Q: The target is a DUF4274 domain-containing protein from Bacteroidota.

Target sequence: MEEKEIEKIAVNKIIEFAKTQPGKVWHQMMMDWNWDNYMSFIHWLIENPNTDKATILMIYWKSNPGTDFSGKTLLEENYSKGYYSQQLFAFDPENDEGDDWTAYVSVESKKRIPPMMFQKFPGENVPYPEKFIEGMPENLFAEIENLYD

Starting minibinder sequence: GYILEVLSKRRDRILNRALMQRNPKSSLELIVFIVARAYKKSGGKVSLEDVAEDLKDFADDLLEAAEEKGYLEKQMKKVRALVEEIYKYADKI

Backbone model:
Amino acid sequence: MEEKEIEKIAVNKIIEFAKTQPGKVWHQMMMDWNWDNYMSFIHWLIENPNTDKATILMIYWKSNPGTDFSGKTLLEENYSKGYYSQQLFAFDPENDEGDDWTAYVSVESKKRIPPMMFQKFPGENVPYPEKFIEGMPENLFAEIENLYD
Amino acid sequence: GYILEVLSKRRDRILNRALMQRNPKSSLELIVFIVARAYKKSGGKVSLEDVAEDLKDFADDLLEAAEEKGYLEKQMKKVRALVEEIYKYADKI
Repeated sequence: MEEKEIEKIAVNKIIEFAKTQPGKVWHQMMMDWNWDNYMSFIHWLIENPNTDKATILMIYWKSNPGTDFSGKTLLEENYSKGYYSQQLFAFDPENDEGDDWTAYVSVESKKRIPPMMFQKFPGENVPYPEKFIEGMPENLFAEIENLYD
Repeated sequence: GYILEVLSKRRDRILNRALMQRNPKSSLELIVFIVARAYKKSGGKVSLEDVAEDLKDFADDLLEAAEEKGYLEKQMKKVRALVEEIYKYADKI
């Protein structure tokens, strides 16, 4: 089985898991996410109007908006037009548990980032997930790793 | 040994995770998963003492790789925190 086909199966398993979970768990998945992996799931979140604004903002900054990461334009458009109506979770891109994600973007690139993306959100401080590996529960992660055996 | 070889194939993946994580215990969880699977597949041919030594060697290799890559000081701080957690884990098994 080709790696691309295995990746499609893996992403489908991730999406099916996410559909059974509240938006807080989606936020937790992004807190622990490996940003080299399964970009189709990230796209699923960007395309979903129910994804919390704080989760979207986290995706934006952790994907490195100094680059043209896949989904950046759609995310900015959706964000600016109010596509994501829910805002329950706290997130500060300049202080995410001590990390300043804006510091990885050059001063020049920051000039091209919409000012609204520097917003800080109050709300629930979502706890870092326990027993997750690379943004997934251990059992789901193991199931997916088995596909590549 | 065997565990070191398995971990070394995933070194860059482990480094990238460490840079994106504040909590080094979360970064350690990937390492523990990889080691547990490899240890089980060894069928008892690898002792826990061998695992512990390979983990420490791997931690040293992570630090050396990060230095060679020229990571920023705040990135190096994350790698050193992970290295410390690996040593703690290896001493407990």

A: Every structure and binding outcome here is a computed prediction, not a measurement.

Q: Is Leu30Ile, in the binder's second helix, likely to hurt the interaction?

A: Yes, it likely does. Isoleucine branches closer to the backbone and suits helices less well, but neither version has a reliable placement on the target, so contacts offer no explanation. The starting sequence remains the working design.

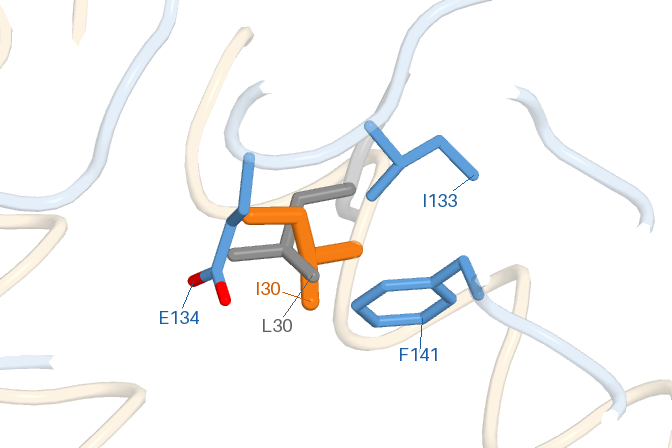
Leu30Ile near target Ile133, Glu134 and Phe141, with the old side chain gray, the new one orange and target residues blue. Each close-up shows one of several predicted models, with close polar atoms joined by dashes; some don't hold up in repeat predictions, and the text doesn't count them.

Q: What happens to binding with Gln21Asn, in the loop after the first helix?

A: It likely stays put. The side chain shortens but keeps its amide, and the placement remains uncertain. The mutation is not kept.

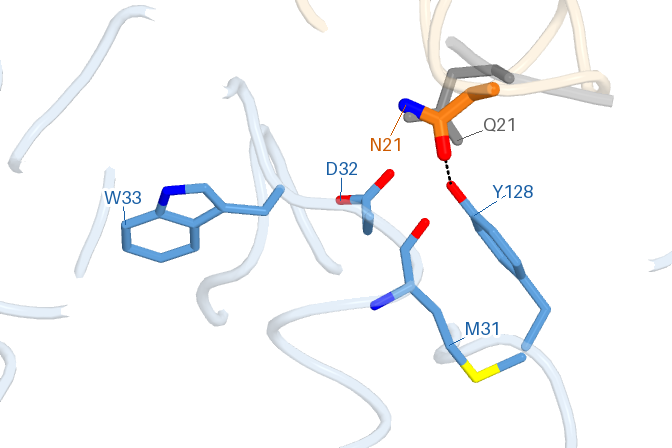
Gln21Asn near target Met31, Asp32, Trp33 and Tyr128.

Q: What is the expected outcome of Met20Lys + Arg37Tyr?

A: Binding is likely impaired. The first helix gains a positive charge and the second loses one. With no dependable model of the complex, neither mutation can be singled out, and both are dropped.

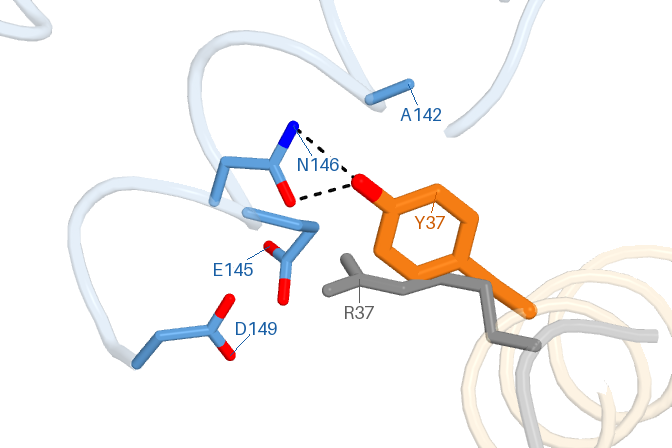
Arg37Tyr near target Ala142, Glu145, Asn146 and Asp149.

Q: Judge Arg13Lys, in the first helix: does binding drop?

A: No, it is predicted to hold steady. Lysine preserves the positive charge, and the binder still has no settled position. Arg13 stays.

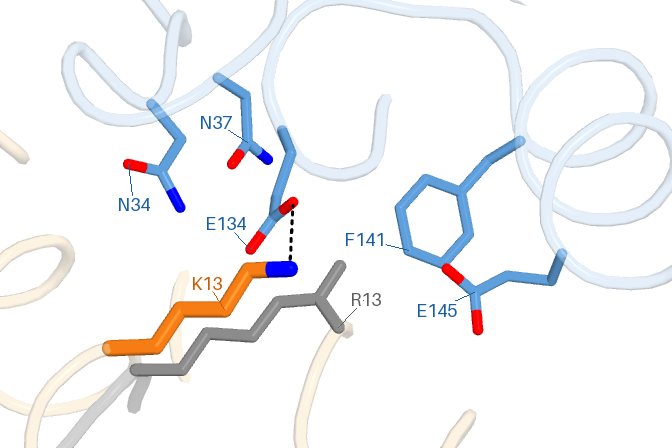
Arg13Lys near target Asn34, Asn37, Glu134, Phe141 and Glu145.

Q: Is Arg13Leu likely to hurt?

A: Yes, it likely does, so it is discarded. There are no trustworthy contacts to compare, but the contrast with lysine suggests that charge matters against this acidic target.

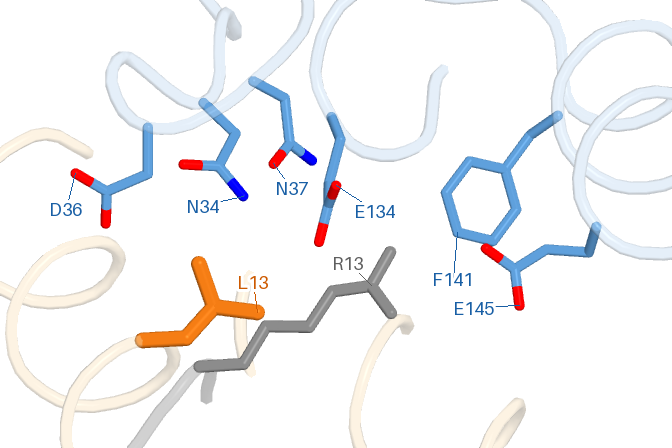
Arg13Leu near target Asn34, Asp36, Asn37, Glu134, Phe141 and Glu145.

Q: What happens with Arg13Pro?

A: Binding likely goes down, and the mutant is set aside. Its placement is still unresolved. Proline removes the charge and may also distort the helix.

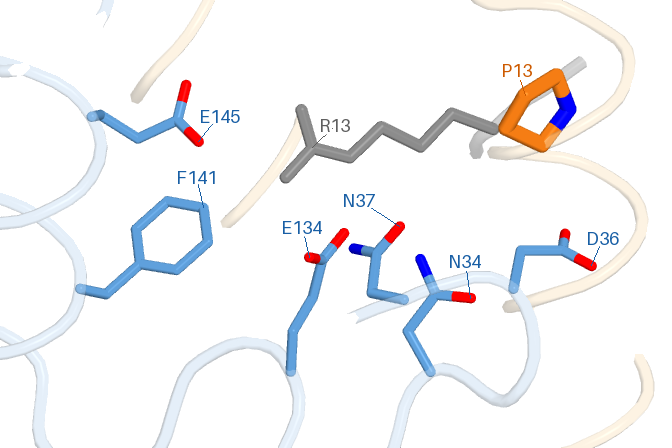
Arg13Pro near target Asn34, Asp36, Asn37, Glu134, Phe141 and Glu145.

Q: How should Arg13Ala compare with the working design?

A: Binding is likely weaker, so arginine stays. Again no contacts can be trusted. Alanine is small and comfortable in helices, which points to the missing long, charged side chain as the common problem.

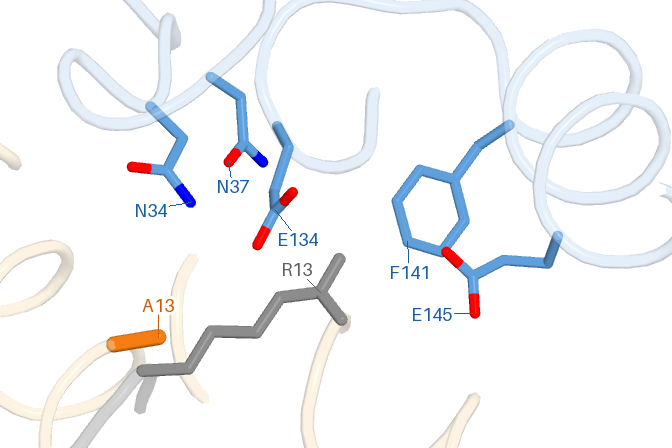
Arg13Ala near target Asn34, Asn37, Glu134, Phe141 and Glu145.

Q: Does binding drop with Arg17Phe, one turn along that helix?

A: No, it is predicted to climb sharply. The binder now takes a defined position, with Phe17 resting against target Asp32, Trp33, Asn34 and Glu134. Despite the acids there, a flat, rigid ring seems to fit better than flexible arginine. This becomes the working design.

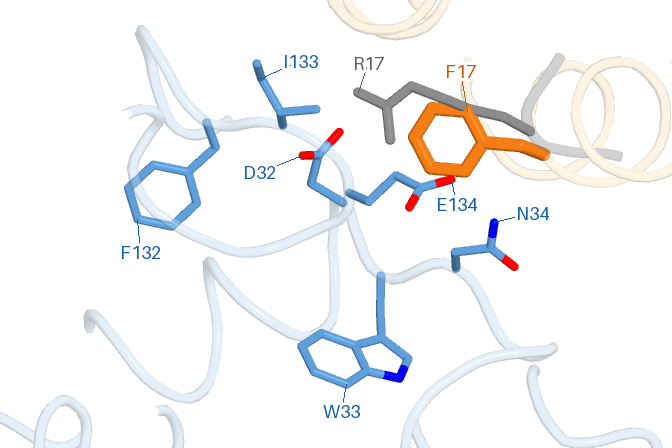
Arg17Phe near target Asp32, Trp33, Asn34, Phe132, Ile133 and Glu134.

Q: Is Glu29Pro, in the second helix, likely to hurt?

A: Yes, it likely does, and it is not kept. Both residues only graze target Phe132 and Ile133, so contacts don't explain the loss. Proline, lacking a backbone amide hydrogen, may disturb the helix.

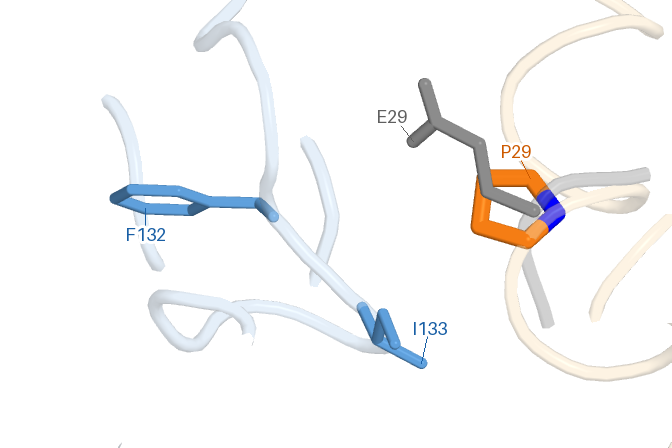
Glu29Pro near target Phe132 and Ile133.

Q: What happens with Arg13Phe?

A: Binding likely falls steeply. Arg13 only brushes the target loop at Asn34, Asp36 and Asn37, yet with phenylalanine the binder loses its defined position. A preference for positive charge would fit every substitution tried here. Arg13 is retained.

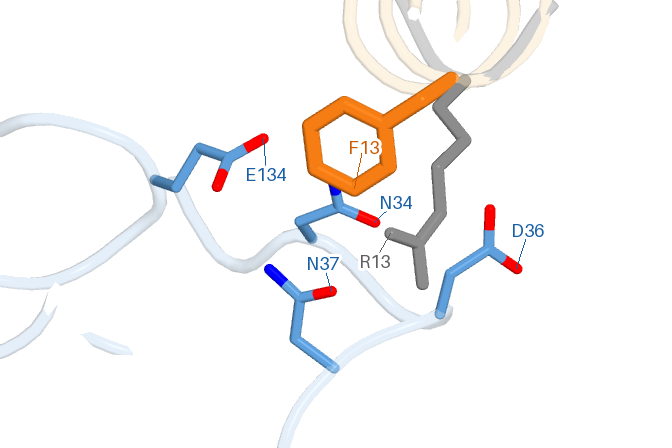
Arg13Phe, laid onto the earlier design's pose, near target Asn34, Asp36, Asn37 and Glu134.

Q: What is expected of Met20Lys alone?

A: Binding is likely impaired. Binder Met20 nestles against target Trp35, Lys62 and Trp101. Lysine keeps the Trp35 contact and hydrogen-bonds to the Lys62 backbone, but no longer packs with Lys62 or Trp101. This site probably prefers an uncharged, greasy chain, and methionine stays.

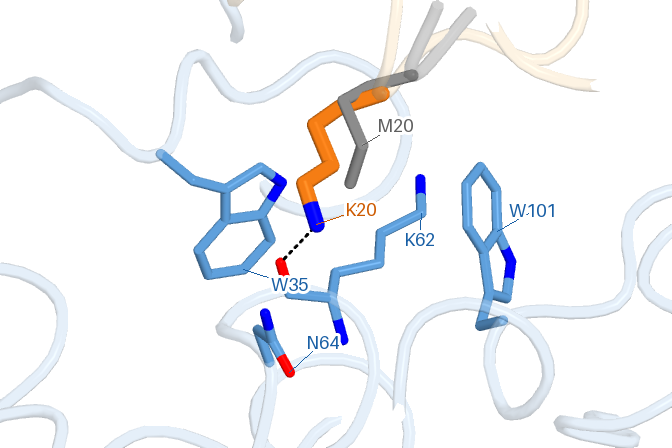
Met20Lys near target Trp35, Lys62, Asn64 and Trp101.

Q: Does binding drop with Arg22Lys, in the loop after the first helix?

A: Yes, it is predicted to drop, so arginine stays. Both side chains lie against target Glu97, leaving the difference unexplained by contacts. Arginine's broader charged tip may suit that acidic loop better.

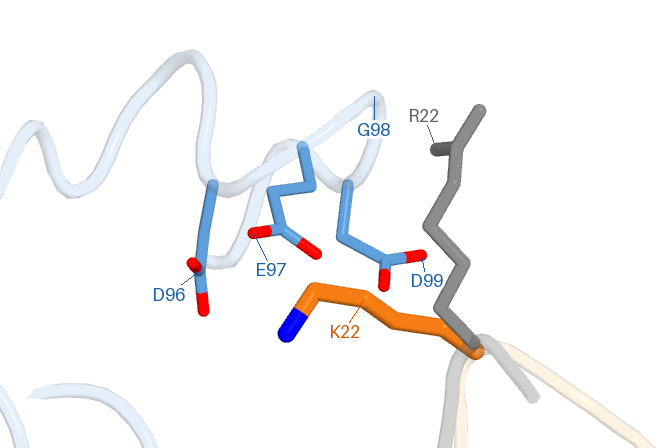
Arg22Lys near target Asp96, Glu97, Gly98 and Asp99.

Q: Is Phe33Leu, in the second helix, likely to hurt?

A: Yes, it likely hurts badly. Binder Phe33 covers target Ile133, Phe141, Ala142 and Glu145, a mostly hydrophobic patch. With leucine, the complex is no longer modelled reliably, suggesting that the patch needs a large ring. The mutant is discarded.

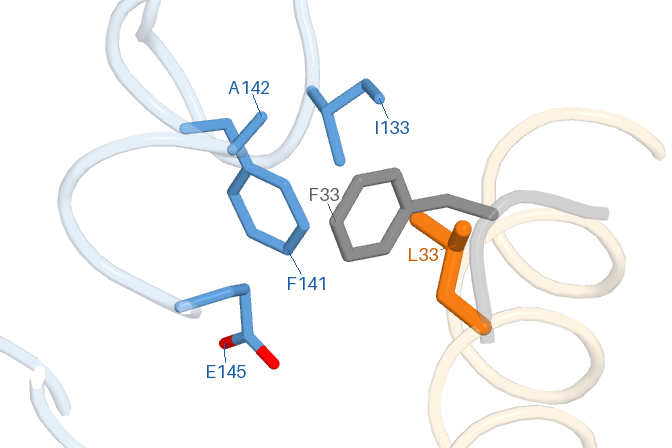
Phe33Leu near target Ile133, Phe141, Ala142 and Glu145.

Q: What happens with Leu30Glu + Phe33Met?

A: Binding likely goes far down. Binder Leu30 sits against target Ile133, Glu134 and Phe141, sharing the patch with Phe33, and the mutant has no clear placement. A charge on that greasy surface or the missing ring could be responsible. Neither mutation is kept.

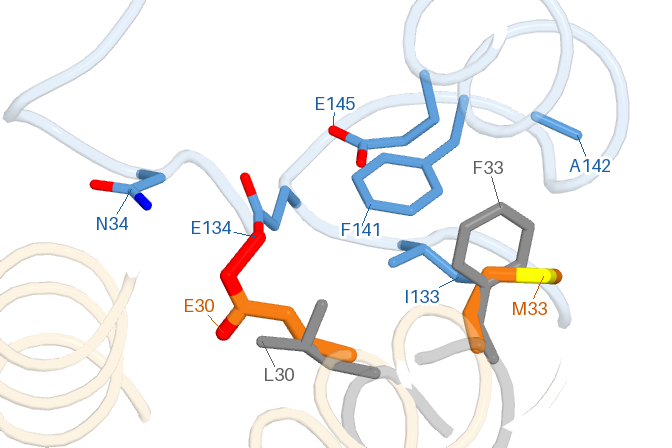
Leu30Glu + Phe33Met near target Asn34, Ile133, Glu134, Phe141, Ala142 and Glu145.

Q: What is the expected outcome of Phe17Tyr + Leu72Ile?

A: Binding is likely improved. Tyr17 keeps the ring's contacts and adds a hydrogen bond to target Asp32. In a binder loop, Ile72 leans on target Tyr104, whereas leucine had no consistent contact. Either could account for the gain, and both enter the working design.

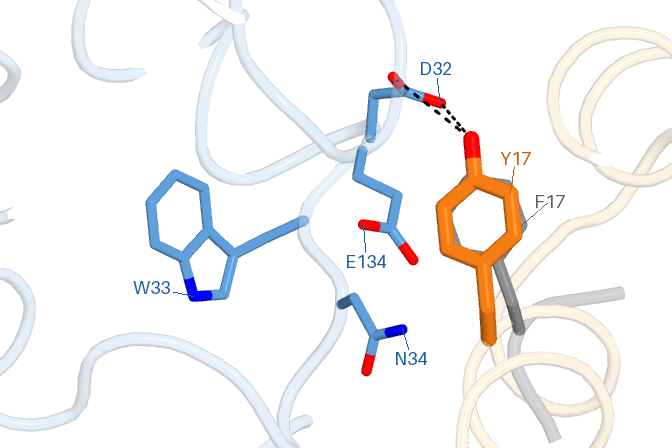
Phe17Tyr near target Asp32, Trp33, Asn34 and Glu134.

Q: Does binding drop with Leu19Glu, in the first helix?

A: No, it is predicted to hold steady. Leu19 skims target Trp101, while Glu19 hydrogen-bonds to target Tyr104 through both side chain and backbone.

Elsewhere, binder Arg13 trades a hydrogen bond with target Asn37 for a salt bridge with Glu145. Binder Asn16 switches its hydrogen bond from target Asp36 to Asn34, and binder Tyr17 gains one to the target's Glu134 backbone. The new bonds may merely offset those lost to partners or water. Leu19 stays.

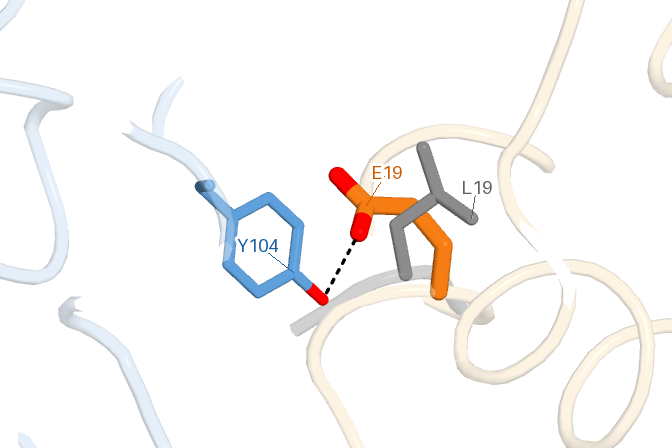
Leu19Glu near target Tyr104.

Q: Is Gln21Ser likely to hurt?

A: No, it should actually help, and it joins the working design. Gln21 hydrogen-bonds to target Tyr128, whereas serine makes only glancing contact with target Met31, Asp32 and Tyr128. Binder Arg13, Asn16 and Tyr17 rearrange their bonds as with Leu19Glu, and Tyr17 comes away from target Trp33.

A small residue may let the binder seat more comfortably. However, the same new bonds brought no predicted gain with Leu19Glu, so contacts don't fully explain this.

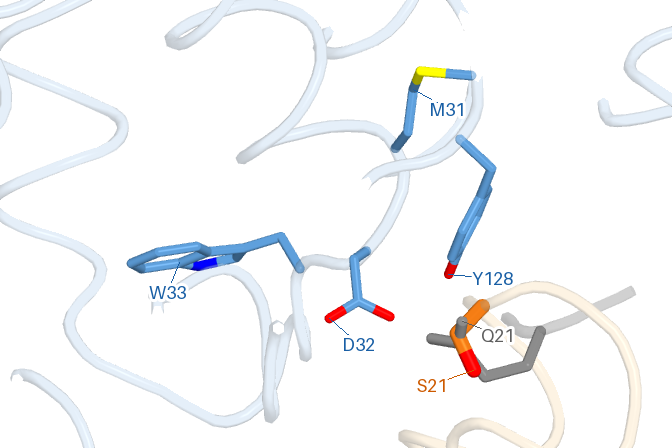
Gln21Ser near target Met31, Asp32, Trp33 and Tyr128.

Q: What happens with Phe33Trp?

A: Binding likely goes up, and the mutation is kept. Tryptophan meets the same target residues as phenylalanine: Ile133, Phe141, Ala142 and Glu145. Its larger ring system probably covers them more fully, consistent with the poor predictions for mutants lacking a ring here.

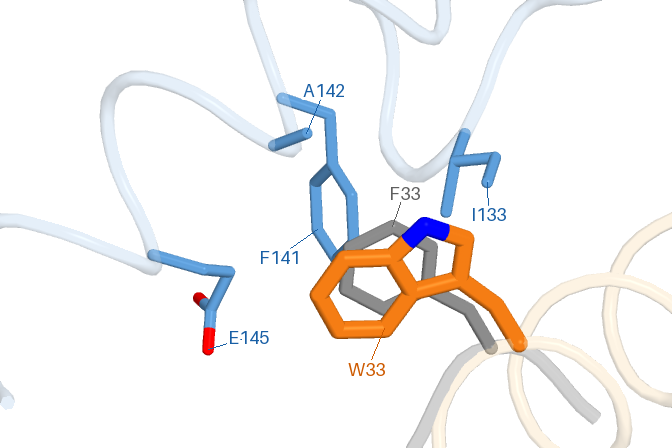
Phe33Trp near target Ile133, Phe141, Ala142 and Glu145.

Q: Which design comes out best overall?

A: The one carrying Arg17Tyr + Gln21Ser + Phe33Trp + Leu72Ile. It is predicted to bind far better than the start, with a confidently modelled interface.

Final sequence: GYILEVLSKRRDRILNYALMSRNPKSSLELIVWIVARAYKKSGGKVSLEDVAEDLKDFADDLLEAAEEKGYIEKQMKKVRALVEEIYKYADKI

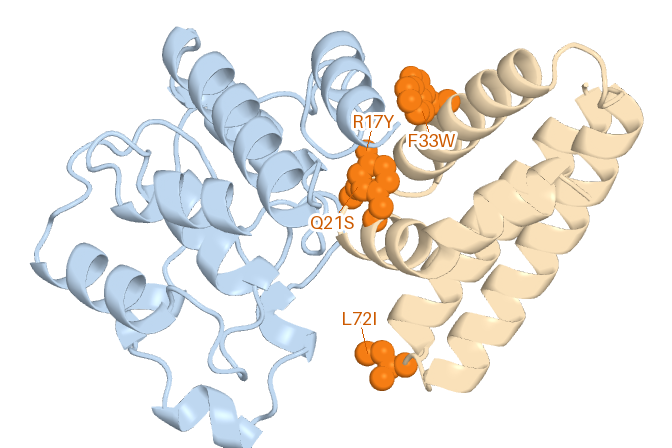
The whole final complex, with the target pale blue, the binder pale orange and side chains that differ from the start as orange spheres.

Q: What does this target want from a binder?

A: The predictions favor aromatic and hydrophobic anchors surrounded by positive charges. Binder position 17 suits a ring, with tyrosine hydrogen-bonding to target Asp32 and the Glu134 backbone. Position 33 suits a large aromatic, best of all tryptophan, which shares the target's Ile133 and Phe141 patch with binder Leu30. Position 20 favors methionine against target Trp35 and Trp101, and position 21 favors a small serine.

Around these anchors, binder Arg13 forms salt bridges with target Glu134 and Glu145, and binder Arg22 with target Glu97. Further bridges, not tested individually, link binder Arg10 to target Glu145, binder Arg37 and Lys41 to target Asp149, and binder Lys78 to target Asp99. Binder Ile72 and Gln75 rest on target Tyr104.

The predictions argue against uncharged residues at binder position 13, lysine at 20 or 22, isoleucine at 30, losing the ring at 33, and proline at the helical positions tried. Extra hydrogen bonds alone do not guarantee better predicted binding.